The target is a ricin B lectin domain-containing protein from Dikarya.

Target sequence: MAPMYLYGSTLPQPGKSYAIHEYSVYEDFQGQKGSSNALTVSNTDVMIQKWEWQPTQEWECVEKDGWLGFICRASTAGKRGAYLGYNAKEYLVCTAQYQDKWEHFLVEGVDGGNQGYWLKMRKEDHLAFVGIVEHHWTKMLRDPTTKWGFTEWT

Starting binder, a 64-residue minibinder: SAEELLEEFEELGLAEDFSDAYNDLKEQYEEYVSEDLSEDFDEEDYAAAVAEARSILDRYRARQ

Modelled complex:
Amino acid sequence: MAPMYLYGSTLPQPGKSYAIHEYSVYEDFQGQKGSSNALTVSNTDVMIQKWEWQPTQEWECVEKDGWLGFICRASTAGKRGAYLGYNAKEYLVCTAQYQDKWEHFLVEGVDGGNQGYWLKMRKEDHLAFVGIVEHHWTKMLRDPTTKWGFTEWT
Amino acid sequence: SAEELLEEFEELGLAEDFSDAYNDLKEQYEEYVSEDLSEDFDEEDYAAAVAEARSILDRYRARQ
Repeated sequence: MAPMYLYGSTLPQPGKSYAIHEYSVYEDFQGQKGSSNALTVSNTDVMIQKWEWQPTQEWECVEKDGWLGFICRASTAGKRGAYLGYNAKEYLVCTAQYQDKWEHFLVEGVDGGNQGYWLKMRKEDHLAFVGIVEHHWTKMLRDPTTKWGFTEWT
Repeated sequence: SAEELLEEFEELGLAEDFSDAYNDLKEQYEEYVSEDLSEDFDEEDYAAAVAEARSILDRYRARQ
């Protein structure tokens, strides 16, 4: 069933880079239909924008102490980019220079990955789900609302 | 300023949850105070470590 293979159907692997995008069945076969949106750094803010394979949409996956992390080297927050994390209002930002608690991620398959992935982050005493709010911002939410895809960067 | 930030991290119990930022600042501060700003000391790296620790502390306090 090759036509339904999704770029975002695989778990992200440390050491590889990915586009992190809205999950879509119709776009995962080729990743080329142009209607999907991806996590995008604008200076140090994180927004959902049209997936265009820009350097601001390239996320290097890392792992430390059982937690995944994501680095965008196009972030202006540091000489070598920054880690994806969240700010005091729980919006996602790309400002951190280290992968500490606020930059820890887990990725969980929806229906074993057949319907994309939940992207989760650490709050004080539980995990929260990363979701899209206000059309183009991303935020930690109590309930899962957004399924994510991870498509390997070549 | 670095000494104060390190003390606050320790007092607030943040050194474990933010161990990478804490340890980098500590190492930069120890080098800063133990030498006459040698040619190996990078003042920009020191300032970056201070800025990161302050940002963490400000965000932590804003969430309390």

Every structure here, and every gain, loss or tie in binding, is a computational estimate rather than a measurement.

## Mutant 1: Q28Y, R63Q

The binder's Gln28, in helix 2, has no steady target contact. Its Arg63, in helix 3, packs against the target's Ala88 and Glu90, hydrogen-bonds to the Ala88 backbone and forms salt bridges with Glu90 and Glu124, close to the like-charged Lys123.

Versus the starting design, this mutant is predicted to be the stronger binder, and both swaps carry forward. Tyr28 makes no lasting contact, and Gln63 only grazes Ala88 and Trp102. Elsewhere, the binder's Asp17 gains a salt bridge to Arg122, Ile56 settles on Trp102, and Arg59 hydrogen-bonds to the Asn87 backbone. Losing the long arginine may let the binder seat better, though neither swap is tested alone.

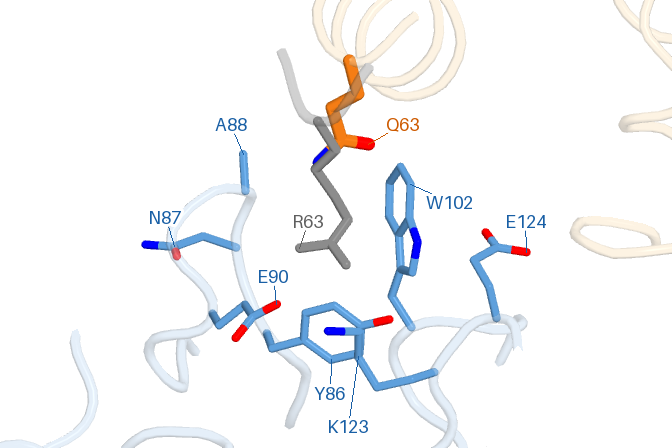
R63Q near the target's Ala88, Glu90, Lys123 and Glu124, with the old side chain gray, the new one orange and target residues blue. These views use one predicted model apiece and draw its polar contacts as dashes; the description keeps to bonds found in a majority of the models.

## Mutant 2: S19R, D20N

At the start of helix 2, the backbones of binder Ser19 and Asp20 both hydrogen-bond to the target's Asp100. Asp20 also packs on Tyr98 and Lys64 and pairs with the lysine's charge, but lies near the negative Asp100.

The pair is computed to reduce affinity and is dropped. Arg19 gains a salt bridge to the target's Asp65, while Asn20 trades its salt bridge for hydrogen bonds to Lys64, Asp100 and the Gln99 backbone. These new contacts don't explain the loss.

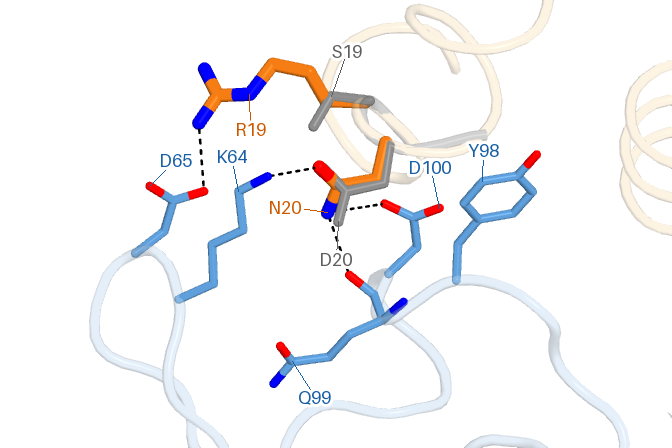
S19R and D20N beside the target's Lys64, Asp65 and Asp100.

## Mutant 3: E44D, E52R, I56M, Q63N

All four swaps lie in the binder's helix 3. Glu52 hydrogen-bonds to the target's Gln97 backbone and packs on Gln97 and Tyr98, Ile56 rests on Trp102, Gln63 is marginal, and Glu44 has no steady partner.

Together they make the design bind far worse in the prediction, with no reliable placement on the target. Charge reversal at 52 or a more flexible side chain at 56 could be responsible.

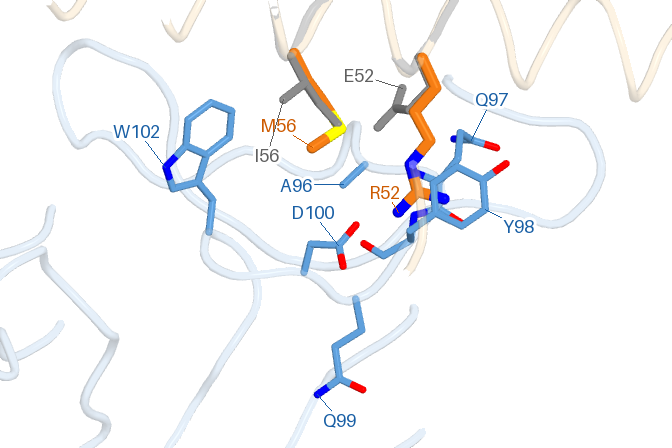
E52R and I56M laid onto the earlier pose, near the target's Gln97, Tyr98 and Trp102.

## Mutant 4: D20A, R54Q

The binder's Asp20 sits between the target's attractive Lys64 and repulsive Asp100. Arg54, in helix 3, holds no contact with the target.

I'd call this a predicted winner, and it becomes the best design so far. Ala20 gives up Lys64 but keeps the Tyr98 packing and the backbone bond to Asp100, while Gln54 stays off the interface. Relieving the repulsion probably outweighs the lost salt bridge. Since the mutant with neutral Asn20 fared worse, small size may matter too.

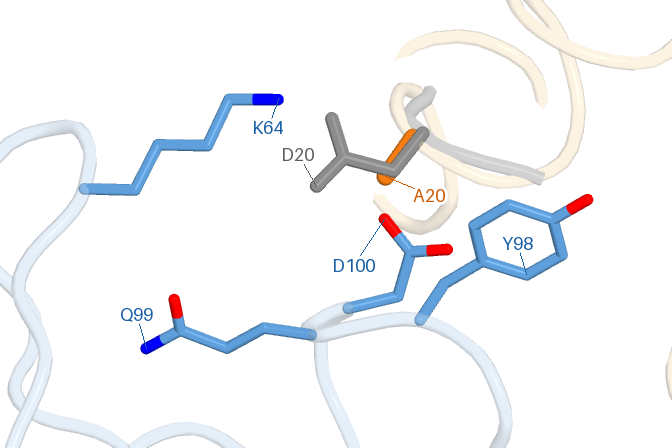
D20A among the target's Lys64, Tyr98 and Asp100.

## Mutant 5: A20W, E52L, R59S, Q63I

The binder's Ala20 and Glu52 both touch the target's Tyr98, and Gln63 is peripheral. Arg59, in helix 3, hydrogen-bonds to the backbones of Tyr86 and Asn87 and packs on Asn87, Ala88 and Trp102.

Predicted target engagement falls sharply, and no dependable pose emerges. Serine is too short to replace arginine's bonds, and tryptophan may crowd position 20, but the effects can't be separated.

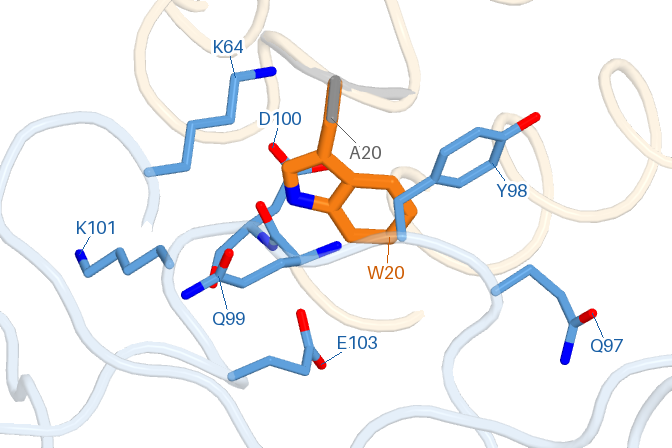
A20W laid onto the earlier pose, near the target's Lys64, Tyr98 and Asp100.

## Mutant 6: A20H, E52Y, I56W, R59Y

Aromatic rings replace four binder contacts: Ala20 and Glu52 around the target's Tyr98, and Ile56 and Arg59 against Trp102.

Compared with the best design so far, this is probably a much weaker binder. Its position on the target is uncertain; so much added bulk at once may hold the surfaces apart.

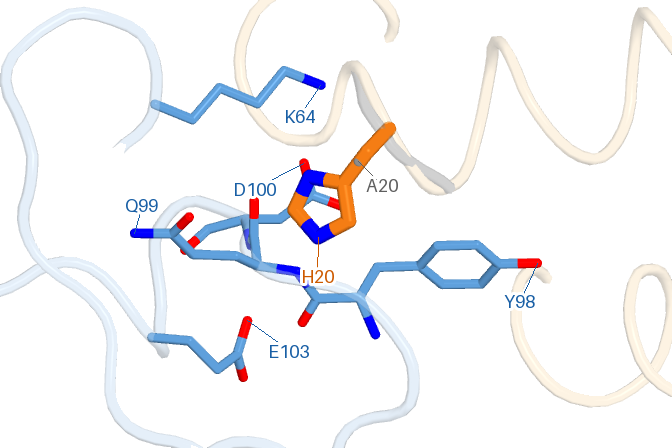
A20H laid onto the earlier pose, beside the target's Tyr98 and Asp100.

## Mutant 7: F9A, D17E, A20D, I56L

The binder's loop residue Asp17 forms salt bridges with the target's Lys101 and Arg122, and also holds Lys101 by packing and a backbone-to-backbone hydrogen bond. Ala20 touches Tyr98 and Asp100, Ile56 touches Trp102, and Phe9, in helix 1, has no steady target contact.

The set is modelled as strongly affinity-reducing, without a trustworthy pose. Glutamate may overshoot Asp17's partners, and losing Phe9 could loosen the binder's own fold.

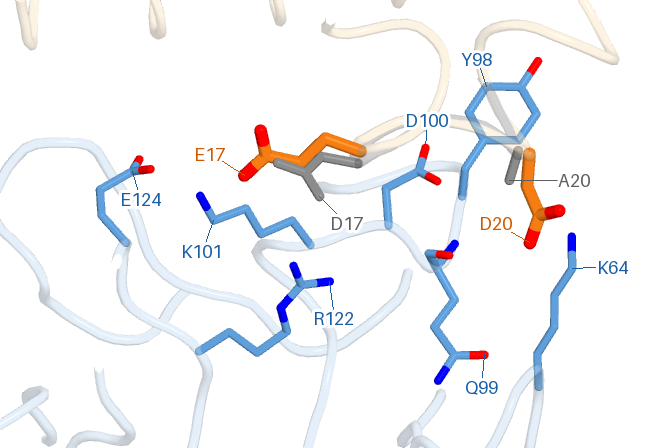
A20D and D17E laid onto the earlier pose, near the target's Asp100, Lys101 and Arg122.

## Mutant 8: S1D, A20D, A47E, Q63R

Two starting residues return, replacing the binder's Ala20, beside the target's Asp100, and Gln63, at the edge of Ala88 and Trp102. Ser1 and Ala47 are off the interface.

These swaps are expected to make binding much worse, though a pose persists. Asp1 and Glu47 find no partner. Asp20 regains both the Lys64 salt bridge and the Asp100 repulsion, and Arg63 pairs with Glu90 near Lys123. The Asp17–Arg122 and Arg59–Asn87 links to the target vanish, supporting the idea that Arg63 costs better contacts elsewhere.

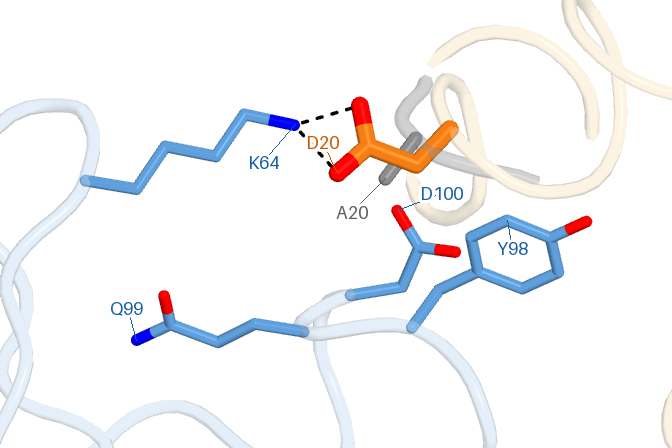
A20D beside the target's Lys64, Tyr98 and Asp100.

## Mutant 9: A20D, K26L

The binder's Ala20 lies against the target's Tyr98 and Asp100, while Lys26, in helix 2, makes no steady contact.

I'd call this a predicted loser, by a plain margin. Leu26 stays clear of the target, and Asp20 again pairs with Lys64 close to Asp100. That points to the neighbouring negative charges as the likely cost.

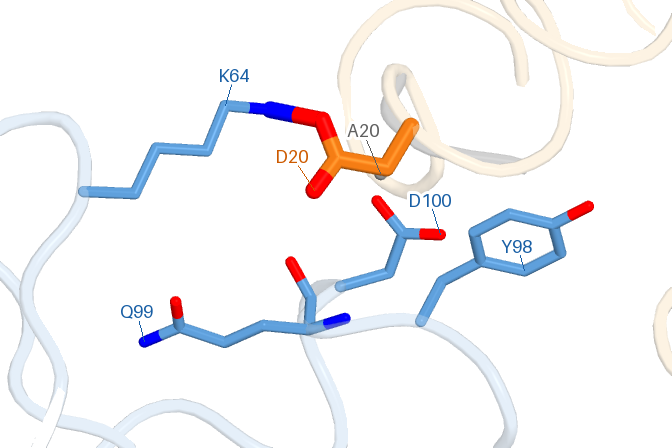
A20D with the target's Lys64, Tyr98, Gln99 and Asp100.

## Mutant 10: F18W, A21P

The binder's loop residue Phe18 packs on the target's Asp100, Lys101 and Trp102. Ala21, in helix 2, touches Tyr98 and hydrogen-bonds to Asp100 through its backbone.

Computed engagement is greatly reduced, with no convincing pose. Proline lacks the amide hydrogen that bond probably needs, and tryptophan may be too large for Phe18's site.

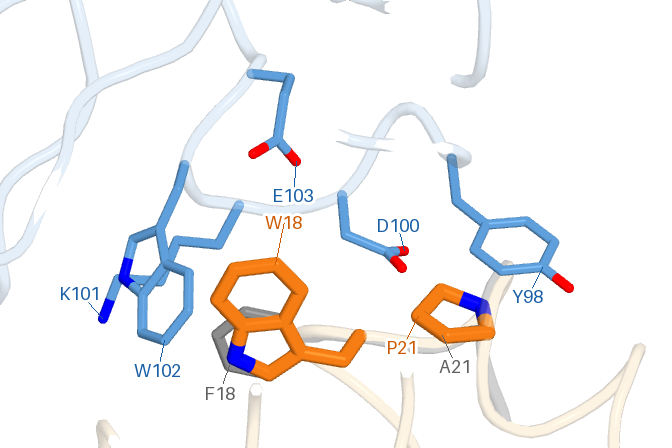
F18W and A21P laid onto the earlier pose, near the target's Tyr98, Asp100 and Trp102.

## Mutant 11: D17E, A20V, D24Y, I56V

The binder's Asp24, in helix 2, hydrogen-bonds to and packs on the target's Tyr98. Ala20 shares that ring, Asp17 bridges Lys101 and Arg122, and Ile56 meets Trp102.

Against the best design so far, this is likely a far weaker binder, and its pose is unresolved. Glu17 is again suspect, but losing Asp24's hydrogen bond or trimming Ile56 could matter as much.

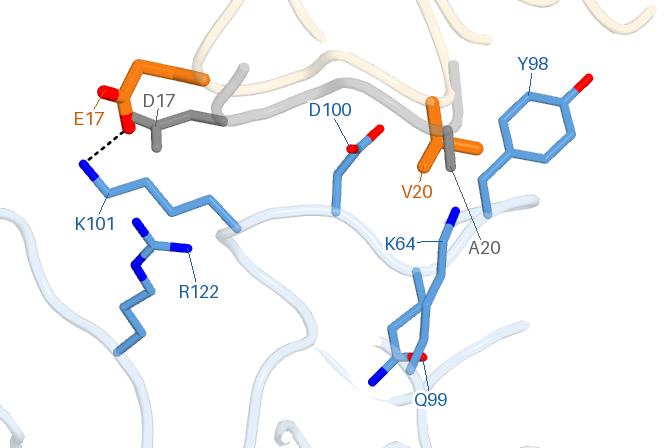
A20V and D17E with the target's Tyr98, Asp100, Lys101 and Arg122.

## Mutant 12: F18Y, A21L

Both binder residues grow: Phe18, against the target's Asp100, Lys101 and Trp102, and Ala21, against Tyr98 and Asp100.

The prediction marks the pair as heavily affinity-reducing and cannot place the binder reliably. Phe18's site may have no room for a hydroxyl, though leucine could also fit poorly.

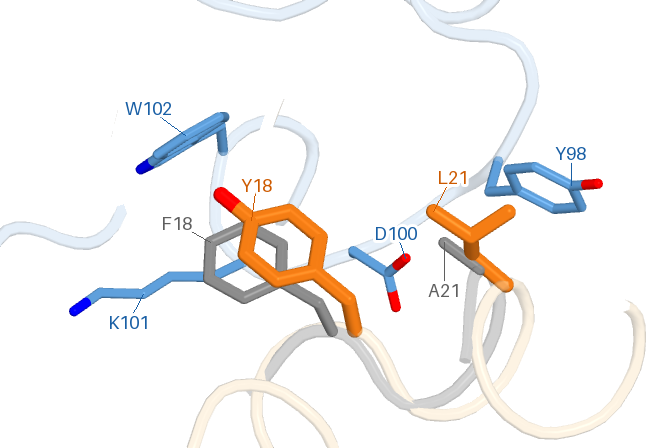
F18Y and A21L laid onto the earlier pose, near the target's Tyr98, Lys101 and Trp102.

## Mutant 13: D17N, S19I, E52S, R59M

Four polar binder contacts change: Asp17 with the target's Lys101 and Arg122, Ser19 with Asp100, Glu52 with Gln97, and Arg59 with Tyr86 and Asn87.

The swaps make modelled binding far worse and leave the pose in doubt. Asparagine cannot form Asp17's salt bridges, nor methionine Arg59's hydrogen bonds, so several anchors probably go together.

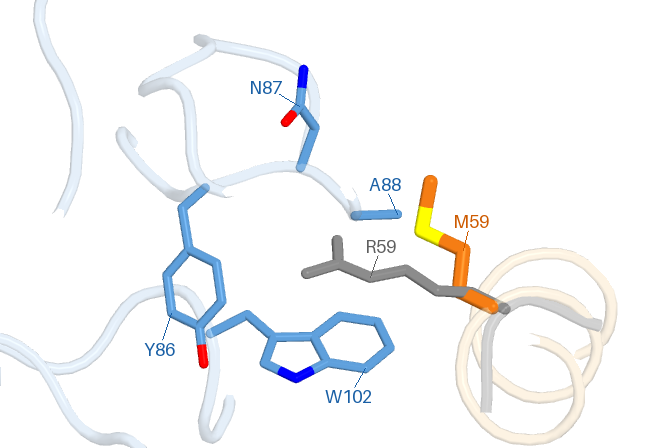
R59M laid onto the earlier pose, beside the target's Tyr86, Asn87 and Trp102.

## Mutant 14: R59H, Q63I

The binder's Arg59 reaches the backbones of the target's Tyr86 and Asn87 while lying against Trp102. Gln63 only brushes this patch.

I'd call this a heavy predicted loser, with no credible pose. Because Gln63 touches so little, the likelier cause is histidine lacking arginine's reach and hydrogen-bond donors.

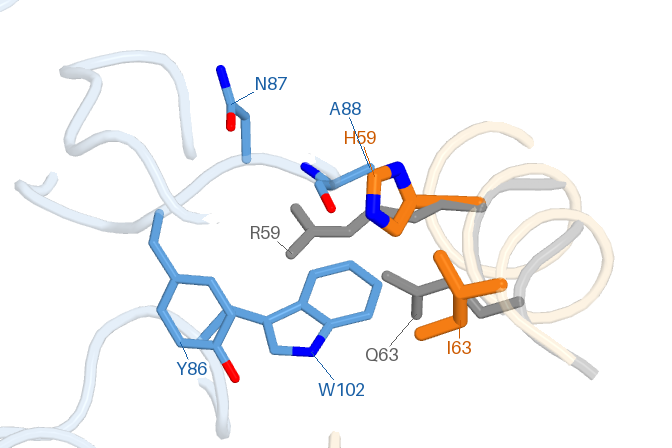
R59H and Q63I laid onto the earlier pose, near the target's Asn87, Ala88 and Trp102.

## Mutant 15: F18Y, E52S

The binder's Phe18 nestles against target residues Asp100 to Trp102, and Glu52 spans Gln97 and Tyr98.

Predicted engagement drops steeply, and the binder finds no settled position. A second loss with Tyr18 adds suspicion of its hydroxyl, although serine would also give up much of the packing at 52.

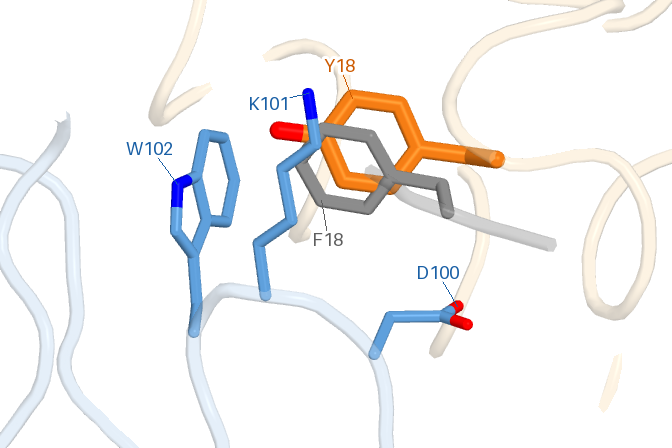
F18Y beside the target's Asp100, Lys101 and Trp102.

## Mutant 16: A21I, K26L, D45E, E52Y

The binder's Ala21 and Glu52 both pack on the target's Tyr98, and they hydrogen-bond to Asp100 and the Gln97 backbone respectively. Lys26 and Asp45 have no steady target contact.

Versus the best design so far, this mutant is probably the stronger binder, and all four swaps are kept. Ile21 and Tyr52 preserve the same contacts, while Leu26 and Glu45 remain off the interface. Larger, more hydrophobic side chains may cover Tyr98 better, though no single swap can take the credit. Tyr52's presence here suggests that mutant 6 suffered from its other changes.

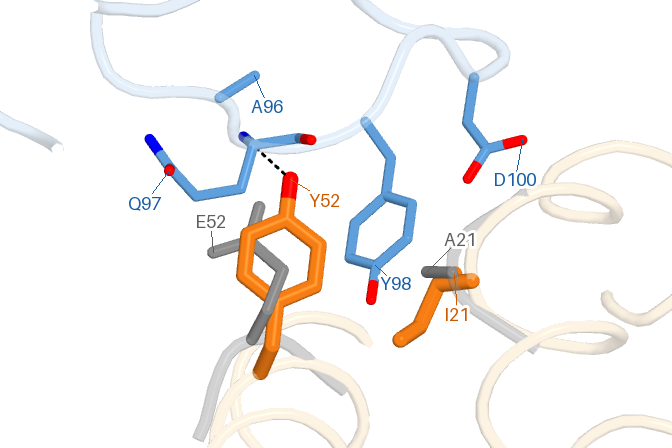
E52Y and A21I around the target's Gln97, Tyr98 and Asp100.

## Mutant 17: I56V, R59Y

The binder's Ile56 and Arg59 both pack on the target's Trp102, with Arg59 also bonding to the Tyr86 and Asn87 backbones.

This pair is computed to reduce affinity greatly, leaving no reliable pose, and is dropped. Valine offers Trp102 less surface, and tyrosine is unlikely to reproduce both of arginine's hydrogen bonds.

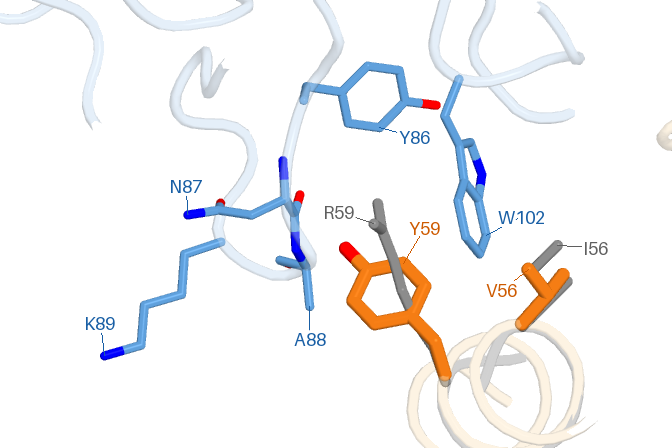
R59Y and I56V laid onto the earlier pose, near the target's Tyr86, Asn87 and Trp102.

## What this target wants

The best design overall is mutant 16, carrying D20A, A21I, K26L, Q28Y, D45E, E52Y, R54Q and R63Q. It is predicted to bind far better than the start, with a confidently modelled interface.

Final binder: SAEELLEEFEELGLAEDFSAIYNDLLEYYEEYVSEDLSEDFDEEEYAAAVAYAQSILDRYRAQQ

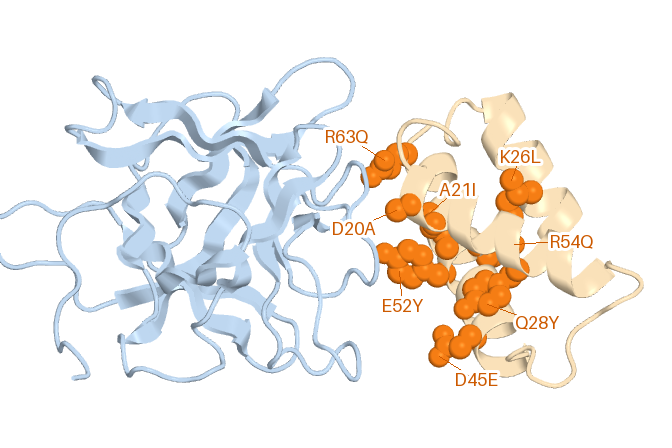
The final complex, with the target pale blue, the binder pale orange and side chains that differ from the start as orange spheres.

The predictions favor a binder that grips the target's loop from Gln97 to Trp102, with anchors on either side. Binder Asp17 pairs with Lys101 and Arg122, and Arg59 bonds to the Tyr86 and Asn87 backbones. Phe18 and Ile56 supply hydrophobic packing on Trp102. Every mutant altering any of these four fares far worse, even with conservative swaps, though always alongside other changes.

At the start of helix 2, the backbone of binder residues 19 to 21 should stay free to bond with the target's Asp100, with serine at 19 and a small, uncharged alanine at 20. Around the target's Tyr98, the predictions favor isoleucine at 21, tyrosine at 52 and a hydrogen-bonding aspartate at 24.

They disfavor an acid or a bulky side chain at 20, proline at 21, a larger ring at 18 and arginine at 63. Extra salt bridges at the rim seem worth less than a well-seated centre.